# Substitution by substitution: a minibinder against a Salibacterium PTS IIA protein

The starting design is a 94-residue helical minibinder that sits against the nitrogen regulatory IIA component of the Salibacterium PTS system, mainly through its second helix. All structures and binding effects described here are computed predictions, and none comes from a laboratory measurement.

Target sequence: MDIEALLHKESVDTSLENTGKEGALEEMAGLLPEKVLSDKQQFLRDVHARENEGSTGIGFGFAIPHAKSSGVKEAAIAVGKSPAGIEWASMDGQPAEVVFLIAVPEESAGDEHLKILQQLSKKMMDETFRSELKQAGTKEAVIDILSGI

Starting binder: MEEFEEWIEEMAEKYKDPKFFLGLASLYALIYQDVEDDPEEKEKLLEKLVEAGKKVVKGTGISEEEVEKLAEEAKKDGNIYKFVRNLYELVKKR

Predicted complex (target, then binder):
Amino acid sequence: MDIEALLHKESVDTSLENTGKEGALEEMAGLLPEKVLSDKQQFLRDVHARENEGSTGIGFGFAIPHAKSSGVKEAAIAVGKSPAGIEWASMDGQPAEVVFLIAVPEESAGDEHLKILQQLSKKMMDETFRSELKQAGTKEAVIDILSGI
Amino acid sequence: MEEFEEWIEEMAEKYKDPKFFLGLASLYALIYQDVEDDPEEKEKLLEKLVEAGKKVVKGTGISEEEVEKLAEEAKKDGNIYKFVRNLYELVKKR
């Protein structure tokens, strides 16, 4: 399954309104279609519980909040950008400019979703890929960049 | 696991910066920790990360004993992400 199959166009926001981690996560969960989330609040609780175990701010201006949750009906990704950056306690101290919110159903076998996340992680090694995502000003541009994975 | 091992070897050779390598290793450890349910598979990944960690910290002043201590702490908690993050913090301080 390609990462494009998990990404809905309405689940991309290139200018998040919230400047804090909790607000940004709530805003981004709201981008996921109703077919994805059966219980948005349960999903958010699970994401926060995961973040409390250790920040998903991986550095380079990126964060990957995620949860395997009973509130998720099908796997999906939301992408949110905040040019000003959101404090995420990242490993390198940089605020998160691009956030990937990843929703995973509890009954999902981890292997398939792990492969997609590994592909995304490999692309994050590419400075051109990172720069293109940070500079993308439209939902279509973000989707096009991610489709090339 | 073969795809991850190949990726780690490629990255260690391509990017000989311990902070960069550990940053990327933490991404994999974070995802794998949260998605993989089999404790034996998690332990196998931890062992591979420990070996990679010893290689990338050569010349930083961090000893293999220090790396193994972090590995034992992570093993007690069943948390492979903790190993990579703590090693990254140790490298950052040196």
């Amino acid at each position: 399954m390609d990462i494009e199959a998990l990404l809905h166009k309405e689940s991309v926001d290139t200018s998040l309104e919230n400047t804090g981690k909790e607000g940004a996560l709530e805003e981004m969960a709201g981008l996921l279609p109703e077919k994805v989330l059966s219980d948005k609040q349960q999903f958010l609780r699970d994401v926060h519980a995961r973040e409390n175990e250790g920040s998903t701010g991986i550095g380079f201006g990126f964060a990957i909040p995620h949860a395997k949750s009973s509130g998720v009906k099908e796997a999906a990704i939301a992408v949110g950008k905040s040019p000003a950056g959101i404090e995420w306690a990242s490993m390198d101290g940089q605020p998160a400019e691009v956030v990937f919110l990843i929703a995973v159903p509890e009954e999902s076998a981890g292997d398939e979703h792990l492969k997609i996340l590994q592909q995304l992680s490999k692309k994050m090694m590419d400075e051109t890929f990172r720069s293109e995502l940070k500079q993308a000003g439209t939902k279509e541009a973000v989707i096009d960049i991610l489709s090339g994975i | 696991m073969e795809e991850f091992e190949e990726w780690i070897e490629e990255m260690a050779e391509k990017y000989k910066d311990p902070k960069f390598f550990l940053g990327l290793a933490s991404l994999y450890a974070l995802i794998y920790q949260d998605v993989e349910d089999d404790p034996e598979e998690k332990e196998k990944l931890l062992e591979k990360l420990v070996e990679a960690g010893k290689k990338v910290v050569k010349g930083t002043g961090i000893s293999e004993e220090e790396v193994e201590k972090l590995a034992e702490e992570a093993k007690k908690d069943g948390n492979i992400y903790k190993f990579v993050r703590n090693l990254y913090e140790l490298v950052k301080k040196r």

On helix 2, binder L27, L30 and I31 gather around target I64, while binder D34 forms a salt bridge with target R50 and a hydrogen bond with H66. Helix 1 and the start of helix 2 surround target M125, and helix 5 reaches target G54 and M91. Each variant is built on and compared with the current lead, initially this design.

## 1. L24E, L27F, V35E

Binder L24 rests on target M125, L27 on target I58, I64 and S121, and V35 on target L114. The modelled interaction is essentially unchanged, so the starting design stays.

Both glutamates keep their predecessors' partners, while F27 loses target I58. Tolerance of charge suggests that positions 24 and 35 are partly exposed.

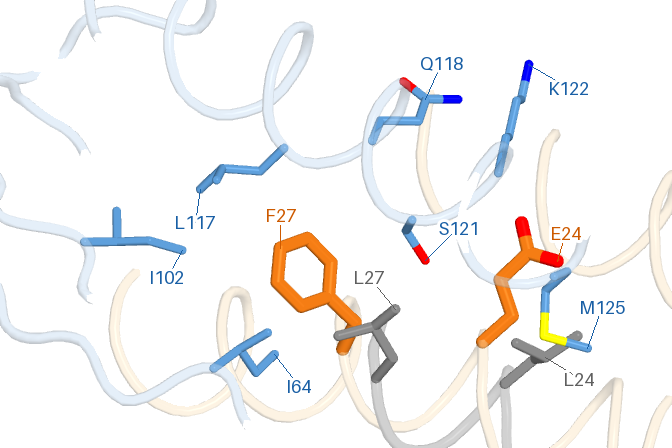
L27F and L24E near target I64, S121 and M125, with old side chains in gray, new ones in orange and target residues in blue. These views use one predicted model apiece and draw its polar contacts as dashes; some don't hold up in repeat predictions, and the text doesn't count them.

## 2. L30V, V35E

Binder L30 lies against target R50, T56, I64 and H66, and V35 meets target L114. This variant is a comparable predicted binder and is not kept.

Its placement on the target is uncertain, so contacts cannot explain the result.

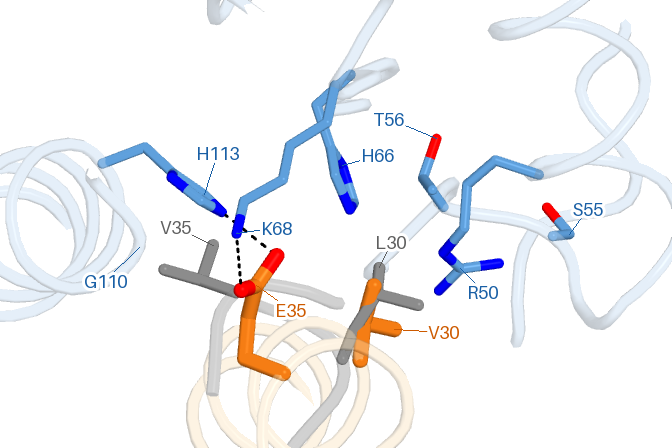
L30V and V35E with target R50, T56, H66 and K68.

## 3. M11V, F20N

Binder M11 and F20 both touch target M125, and F20 also reaches target F60. The modelled interface holds about level, leaving the current lead in place.

V11 has no lasting contact, and N20 only grazes target F60. The original side chains apparently contribute little in this setting.

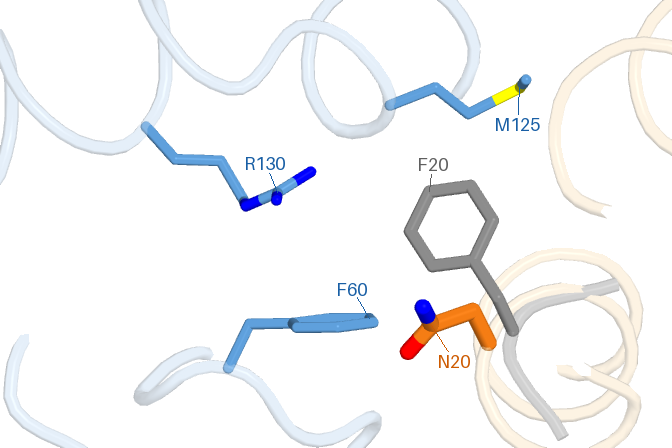
F20N beside target F60, M125 and R130.

## 4. S26T, L30I, Y88G

Binder S26 and Y88 both contact target M91, while L30 spans target R50, T56, I64 and H66. The modelled interface improves, and this becomes the current lead.

T26 now meets target I58. I30 sits against target T56 and I64, with a backbone hydrogen bond to R50, and G88 makes no stable contact. Binder F4 gains target Q118 and S121, while binder L27 and I31 leave target I64. The beta-branched residues may seat helix 2 more favorably, though no substitution can be credited alone.

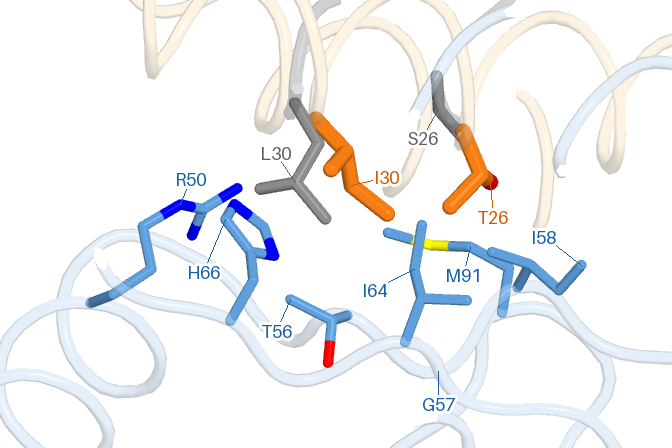
L30I and S26T among target R50, T56, I58, I64 and M91.

## 5. W7Y, E13K, V35I

Binder W7 covers target K122 and M125, E13 has no regular partner, and V35 skims target G110 and L114. Predicted binding hardly moves, and the substitutions are dropped.

Y7 loses target M125 but hydrogen-bonds to the backbone of K122, possibly an even trade. Neither K13 nor I35 engages the target consistently.

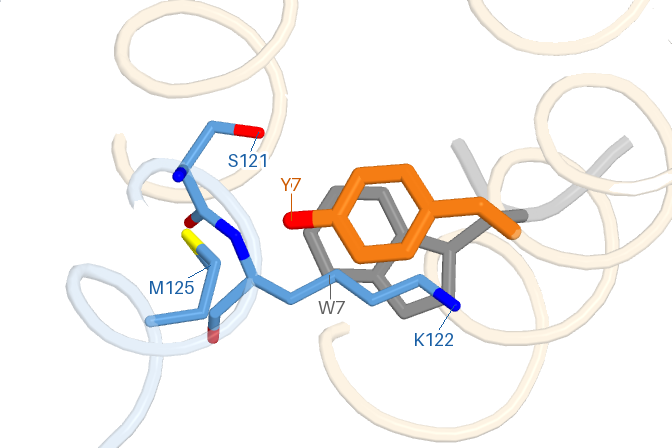
W7Y next to target S121, K122 and M125.

## 6. E41L, R85Q, K92R

Binder E41 is off the interface, R85 leans on target M91, and K92 just brushes that methionine. The result is a better predicted binder, and all three substitutions carry forward.

Binder R92 hydrogen-bonds to the backbone of target M91 and lies against target D92. Binder L22 picks up both residues, Q85 keeps its contact, and L41 stays uninvolved. Arginine's long, donor-rich side chain plausibly helps secure this target loop, although the other substitutions may contribute.

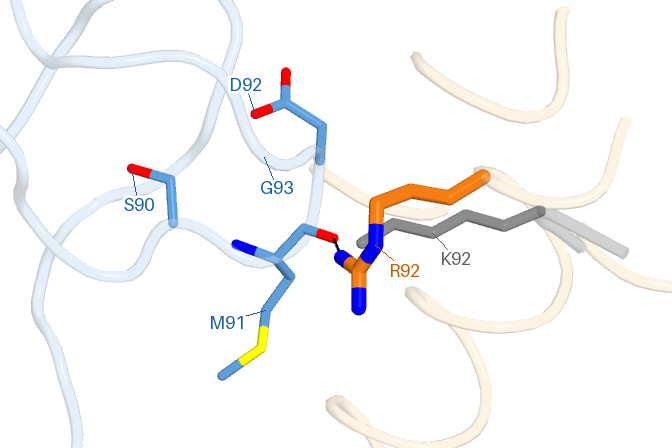
K92R at the target loop containing S90, M91, D92 and G93.

## 7. V35I, L45V

Binder V35 has only glancing contact with target L114, and L45 on helix 3 has no persistent partner. The modelled interaction is about as strong as before, so the current lead stands.

I35 remains marginal and V45 remains out of contact, which probably explains why these conservative changes matter so little.

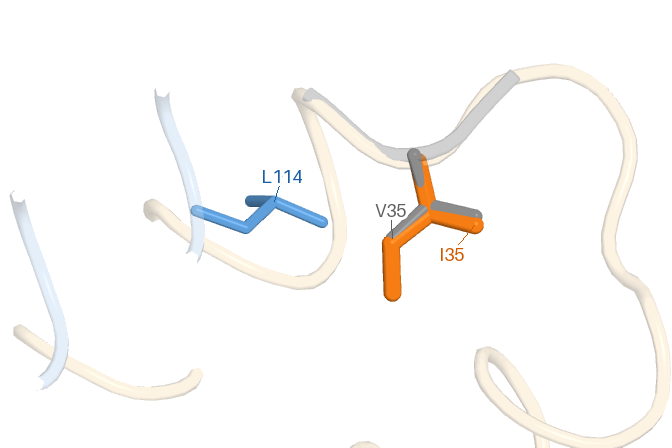
V35I near target L114.

## 8. I8M, A29W, Y81F

Binder I8 touches target M125, and A29 has no steady partner. Binder Y81 hydrogen-bonds to target R50 and lies against G54 and M91. The modelled interface deteriorates sharply, and the variant is discarded.

No reliable binding arrangement emerges. Phenylalanine lacks the hydroxyl for the R50 bond, which is one possible cause, but the three effects cannot be separated here.

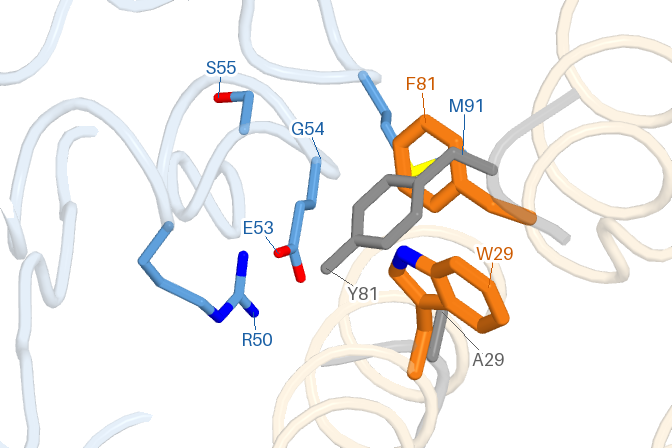
Y81F and A29W with target R50, E53, G54 and M91.

## 9. K19M, I30Q, Y81E

Binder K19 grazes target F60, I30 contacts target R50, T56 and I64, and Y81 engages target R50, G54 and M91. This is a far poorer predicted binder and is not retained.

The pose is too uncertain to read contacts from. A reasonable guess is that glutamine suits the surface around target I64 badly, or that glutamate cannot replace the tyrosine ring, despite the positive R50 nearby.

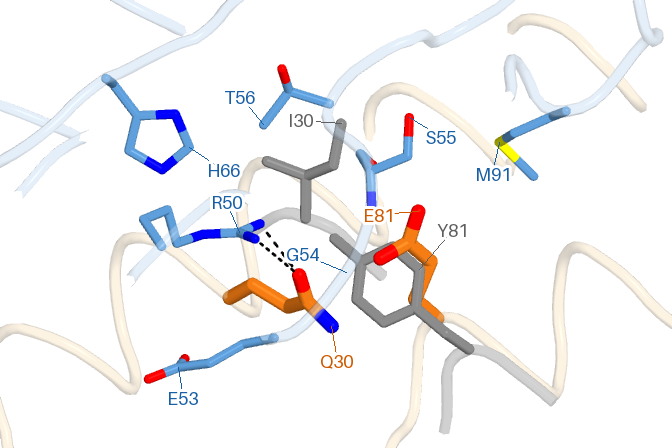
I30Q and Y81E with target R50, G54, T56 and H66.

## 10. F20I, Y81F

Binder F20 currently rests on target M125, while Y81 bonds to target R50 and touches G54 and M91. The modelled interaction gets weaker, so neither substitution is kept.

I20 reaches both target F60 and M125, but F81 retains only target G54. Binder L22 also loses target M91. Since position 20 stays engaged, the missing hydroxyl is the likelier cause.

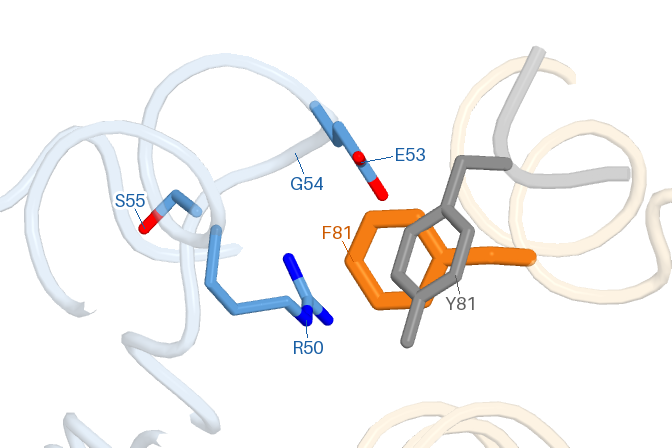
Y81F near target R50, E53, G54 and S55, with the old binder laid onto the new pose.

## 11. W7E, F20W

Binder W7 spreads over target K122, M125 and D126, and F20 also meets target M125. With this pair the modelled interaction gets stronger, giving a new current lead.

E7 forms a salt bridge with target K122. W20 lies against target M125 and hydrogen-bonds to its backbone, while binder M11 gains target K122, M125 and D126. The chemistry seems better matched: a carboxylate faces the lysine, and the indole offers a donor that phenylalanine lacks.

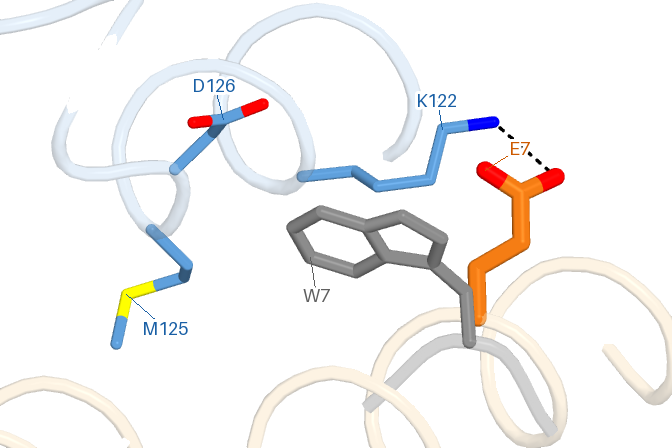
W7E beside target K122, M125 and D126.

## 12. I8M, G23A

Binder I8 contacts target M125, whereas G23 scarcely reaches target I58, F60 and M125. The modelled interface improves, and both substitutions join the current lead.

A23 nestles against target F60 and M125, and M8 extends to target K122 as well as M125. Binder M1 and K19 gain target Q118 and F60, respectively. The added methyl may fill a small gap and steady the helix, and methionine's reach may help too.

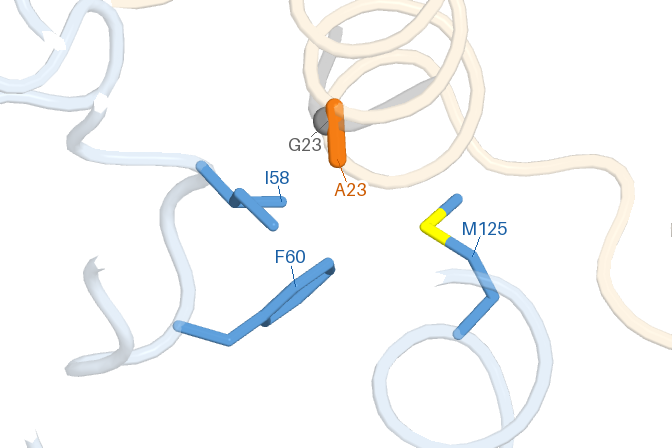
G23A facing target I58, F60 and M125.

## 13. A23M, L27S, Y81L

Binder A23 sits by target F60 and M125, L27 covers target I58, S121 and M125, and Y81 holds target R50, G54 and M91. The combination is a poorer predicted binder and is set aside.

M23 adds target I58 and M124, but S27 hardly reaches its partners and L81 keeps only target G54. Binder I30 also loses its backbone bond to target R50. These losses probably outweigh whatever methionine adds.

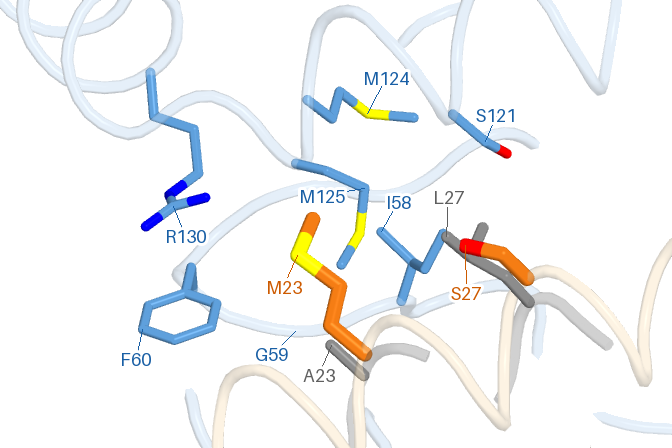
A23M and L27S among target I58, F60, S121, M124 and M125.

## 14. W20L, L27A

Binder W20 touches target F60 and M125 and bonds to the M125 backbone, while L27 lies across target I58, S121 and M125. Here the modelled interface deteriorates, and the current lead is unchanged.

L20 keeps the nonpolar contacts without the hydrogen bond, and A27 only skims the surface. Binder Y15 also lets go of target E127. Both smaller side chains may leave this region underfilled.

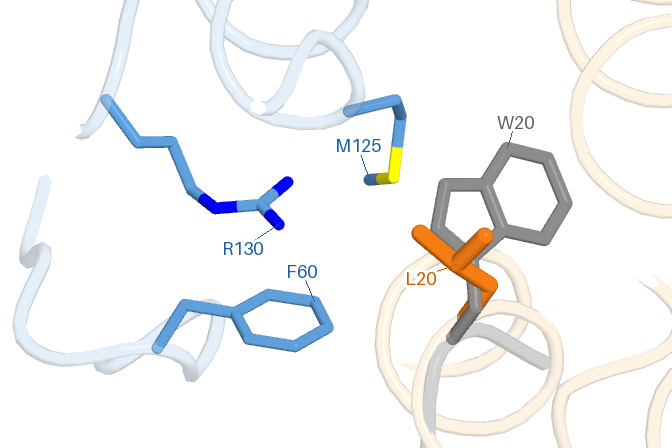
W20L near target F60, M125 and R130.

## 15. E7D, Y15F, V84I

Binder E7 pairs with target K122, Y15 hydrogen-bonds to the backbone of target E127, and V84 touches target M91. The modelled interaction gets much weaker, and the variant is dropped.

D7 preserves the salt bridge and adds a hydrogen bond to target Q118, and I84 keeps its partner. However, F15 disengages, and binder M8 loses target K122 and M125. Removing the hydroxyl, shortening the acid, or both may shift helix 1.

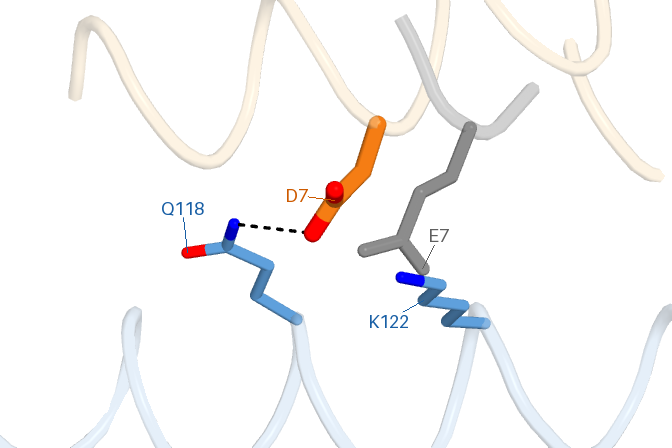
E7D with target Q118 and K122.

## 16. M1F, F4Y, M11S

Binder M1 meets target Q118, F4 lies along target Q118, S121 and K122, and M11 covers target M125 and D126. A much poorer predicted binder results, so the current lead stays.

Y4 gains a hydrogen bond to target S121, but F1 only brushes target Q118 and S11 falls out of contact. Lost nonpolar coverage is a plausible cause. M11V was tolerated in variant 3, so either position 11 matters more in this setting, serine suits it less, or the other substitutions are responsible.

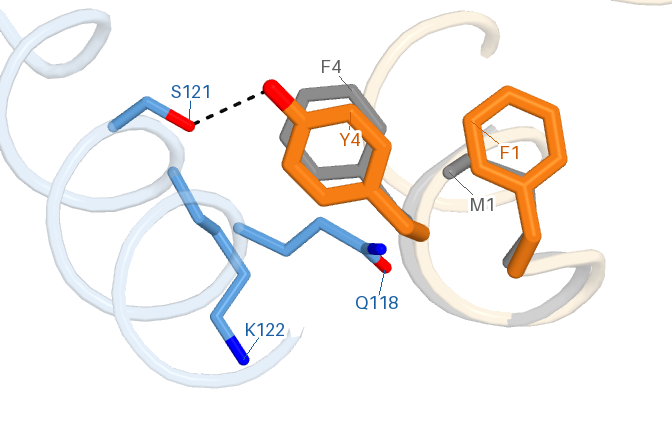
F4Y and M1F beside target Q118, S121 and K122.

## 17. K19Y, A29W, I31L

Binder K19 rests on target F60, A29 has no stable contact, and I31 lightly touches target L114 and Q118. The modelled interaction gets stronger, and this variant becomes the current lead.

Y19 spans target F60 and D92, W29 lies over target R50, E53 and G54, and L31 settles against target L117 and Q118. Broader coverage seems to outweigh the loss of binder I30's backbone bond to target R50. With I8M and A29W both now accepted, Y81F looks the likeliest problem in variant 8, although the backgrounds differ.

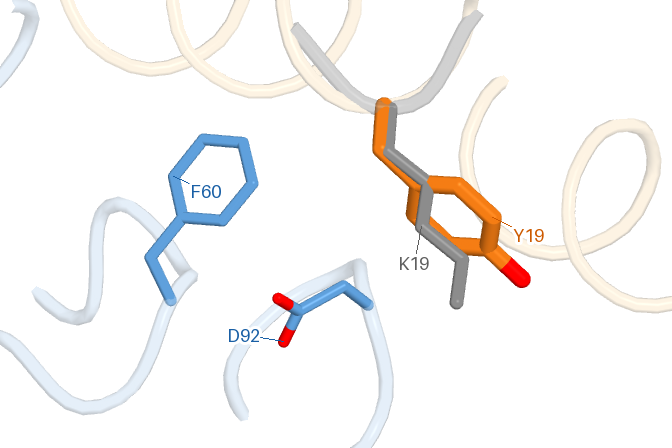
K19Y with target F60 and D92.

## 18. F4L, M8Q, D34N

Binder F4 contacts target Q118 and K122, and M8 contacts target K122 and M125. Binder D34 forms a salt bridge with target R50, hydrogen-bonds to H66 and touches H113. The modelled interface deteriorates, and the substitutions are not kept.

N34 hydrogen-bonds to target R50 and H66 but has no charge for a salt bridge. L4 and Q8 largely disengage, and binder E7 loses its salt bridge to target K122. Reduced charge pairing and a looser helix 1 could both contribute.

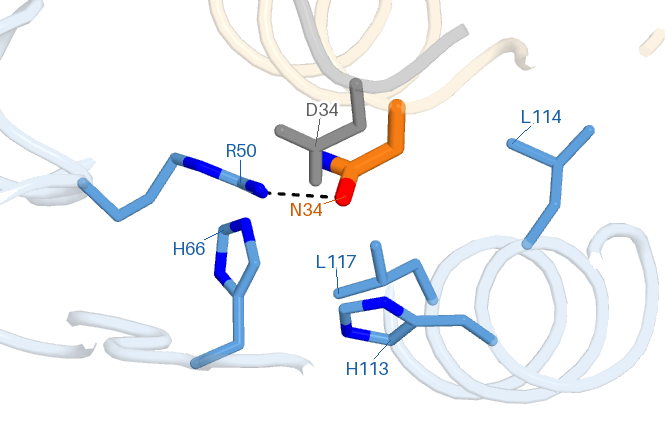
D34N among target R50, H66, H113 and L117.

## The resulting design

Variant 17 is the best overall. It is a far better predicted binder than the start, with a confidently modelled interface. It carries W7E, I8M, K19Y, F20W, G23A, S26T, A29W, L30I, I31L, E41L, R85Q, Y88G and K92R.

Final binder: MEEFEEEMEEMAEKYKDPYWFLALATLYWILYQDVEDDPELKEKLLEKLVEAGKKVVKGTGISEEEVEKLAEEAKKDGNIYKFVQNLGELVRKR

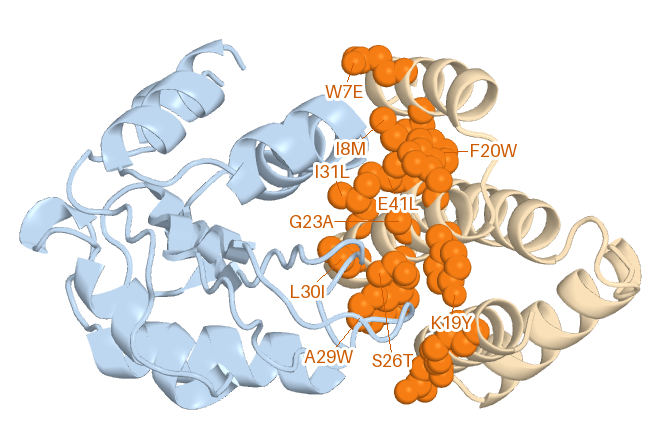
The whole final complex, with the target in pale blue, the binder in pale orange and side chains that differ from the start as orange spheres.

## What this target wants from a binder

Because substitutions came in groups, preferences at single positions are inferences. Around target F60, M125 and the adjoining helix face, the predictions favor broad nonpolar coverage: binder F4, M8 and M11, aromatics at 19 and 20, a small alanine at 23, and leucines at 27 and 31. Beta-branched T26 and I30 suit the patch at target T56, I58 and I64, and binder W29 covers target R50, E53 and G54.

The predictions also favor acids at binder 7 and 34, facing target K122 and R50. Hydrogen-bonding side chains at binder Y15, W20, Y81 and R92 reach the target backbone at E127, M125, S55 and M91, respectively, in the final model.

They disfavor shrinking binder L27, placing polar residues at 8, 11 or 30, and removing those hydrogen-bonding groups, even by a change as modest as tyrosine to phenylalanine. Every variant that replaces Y81 is a poorer predicted binder, whereas those that alter position 35 make little difference.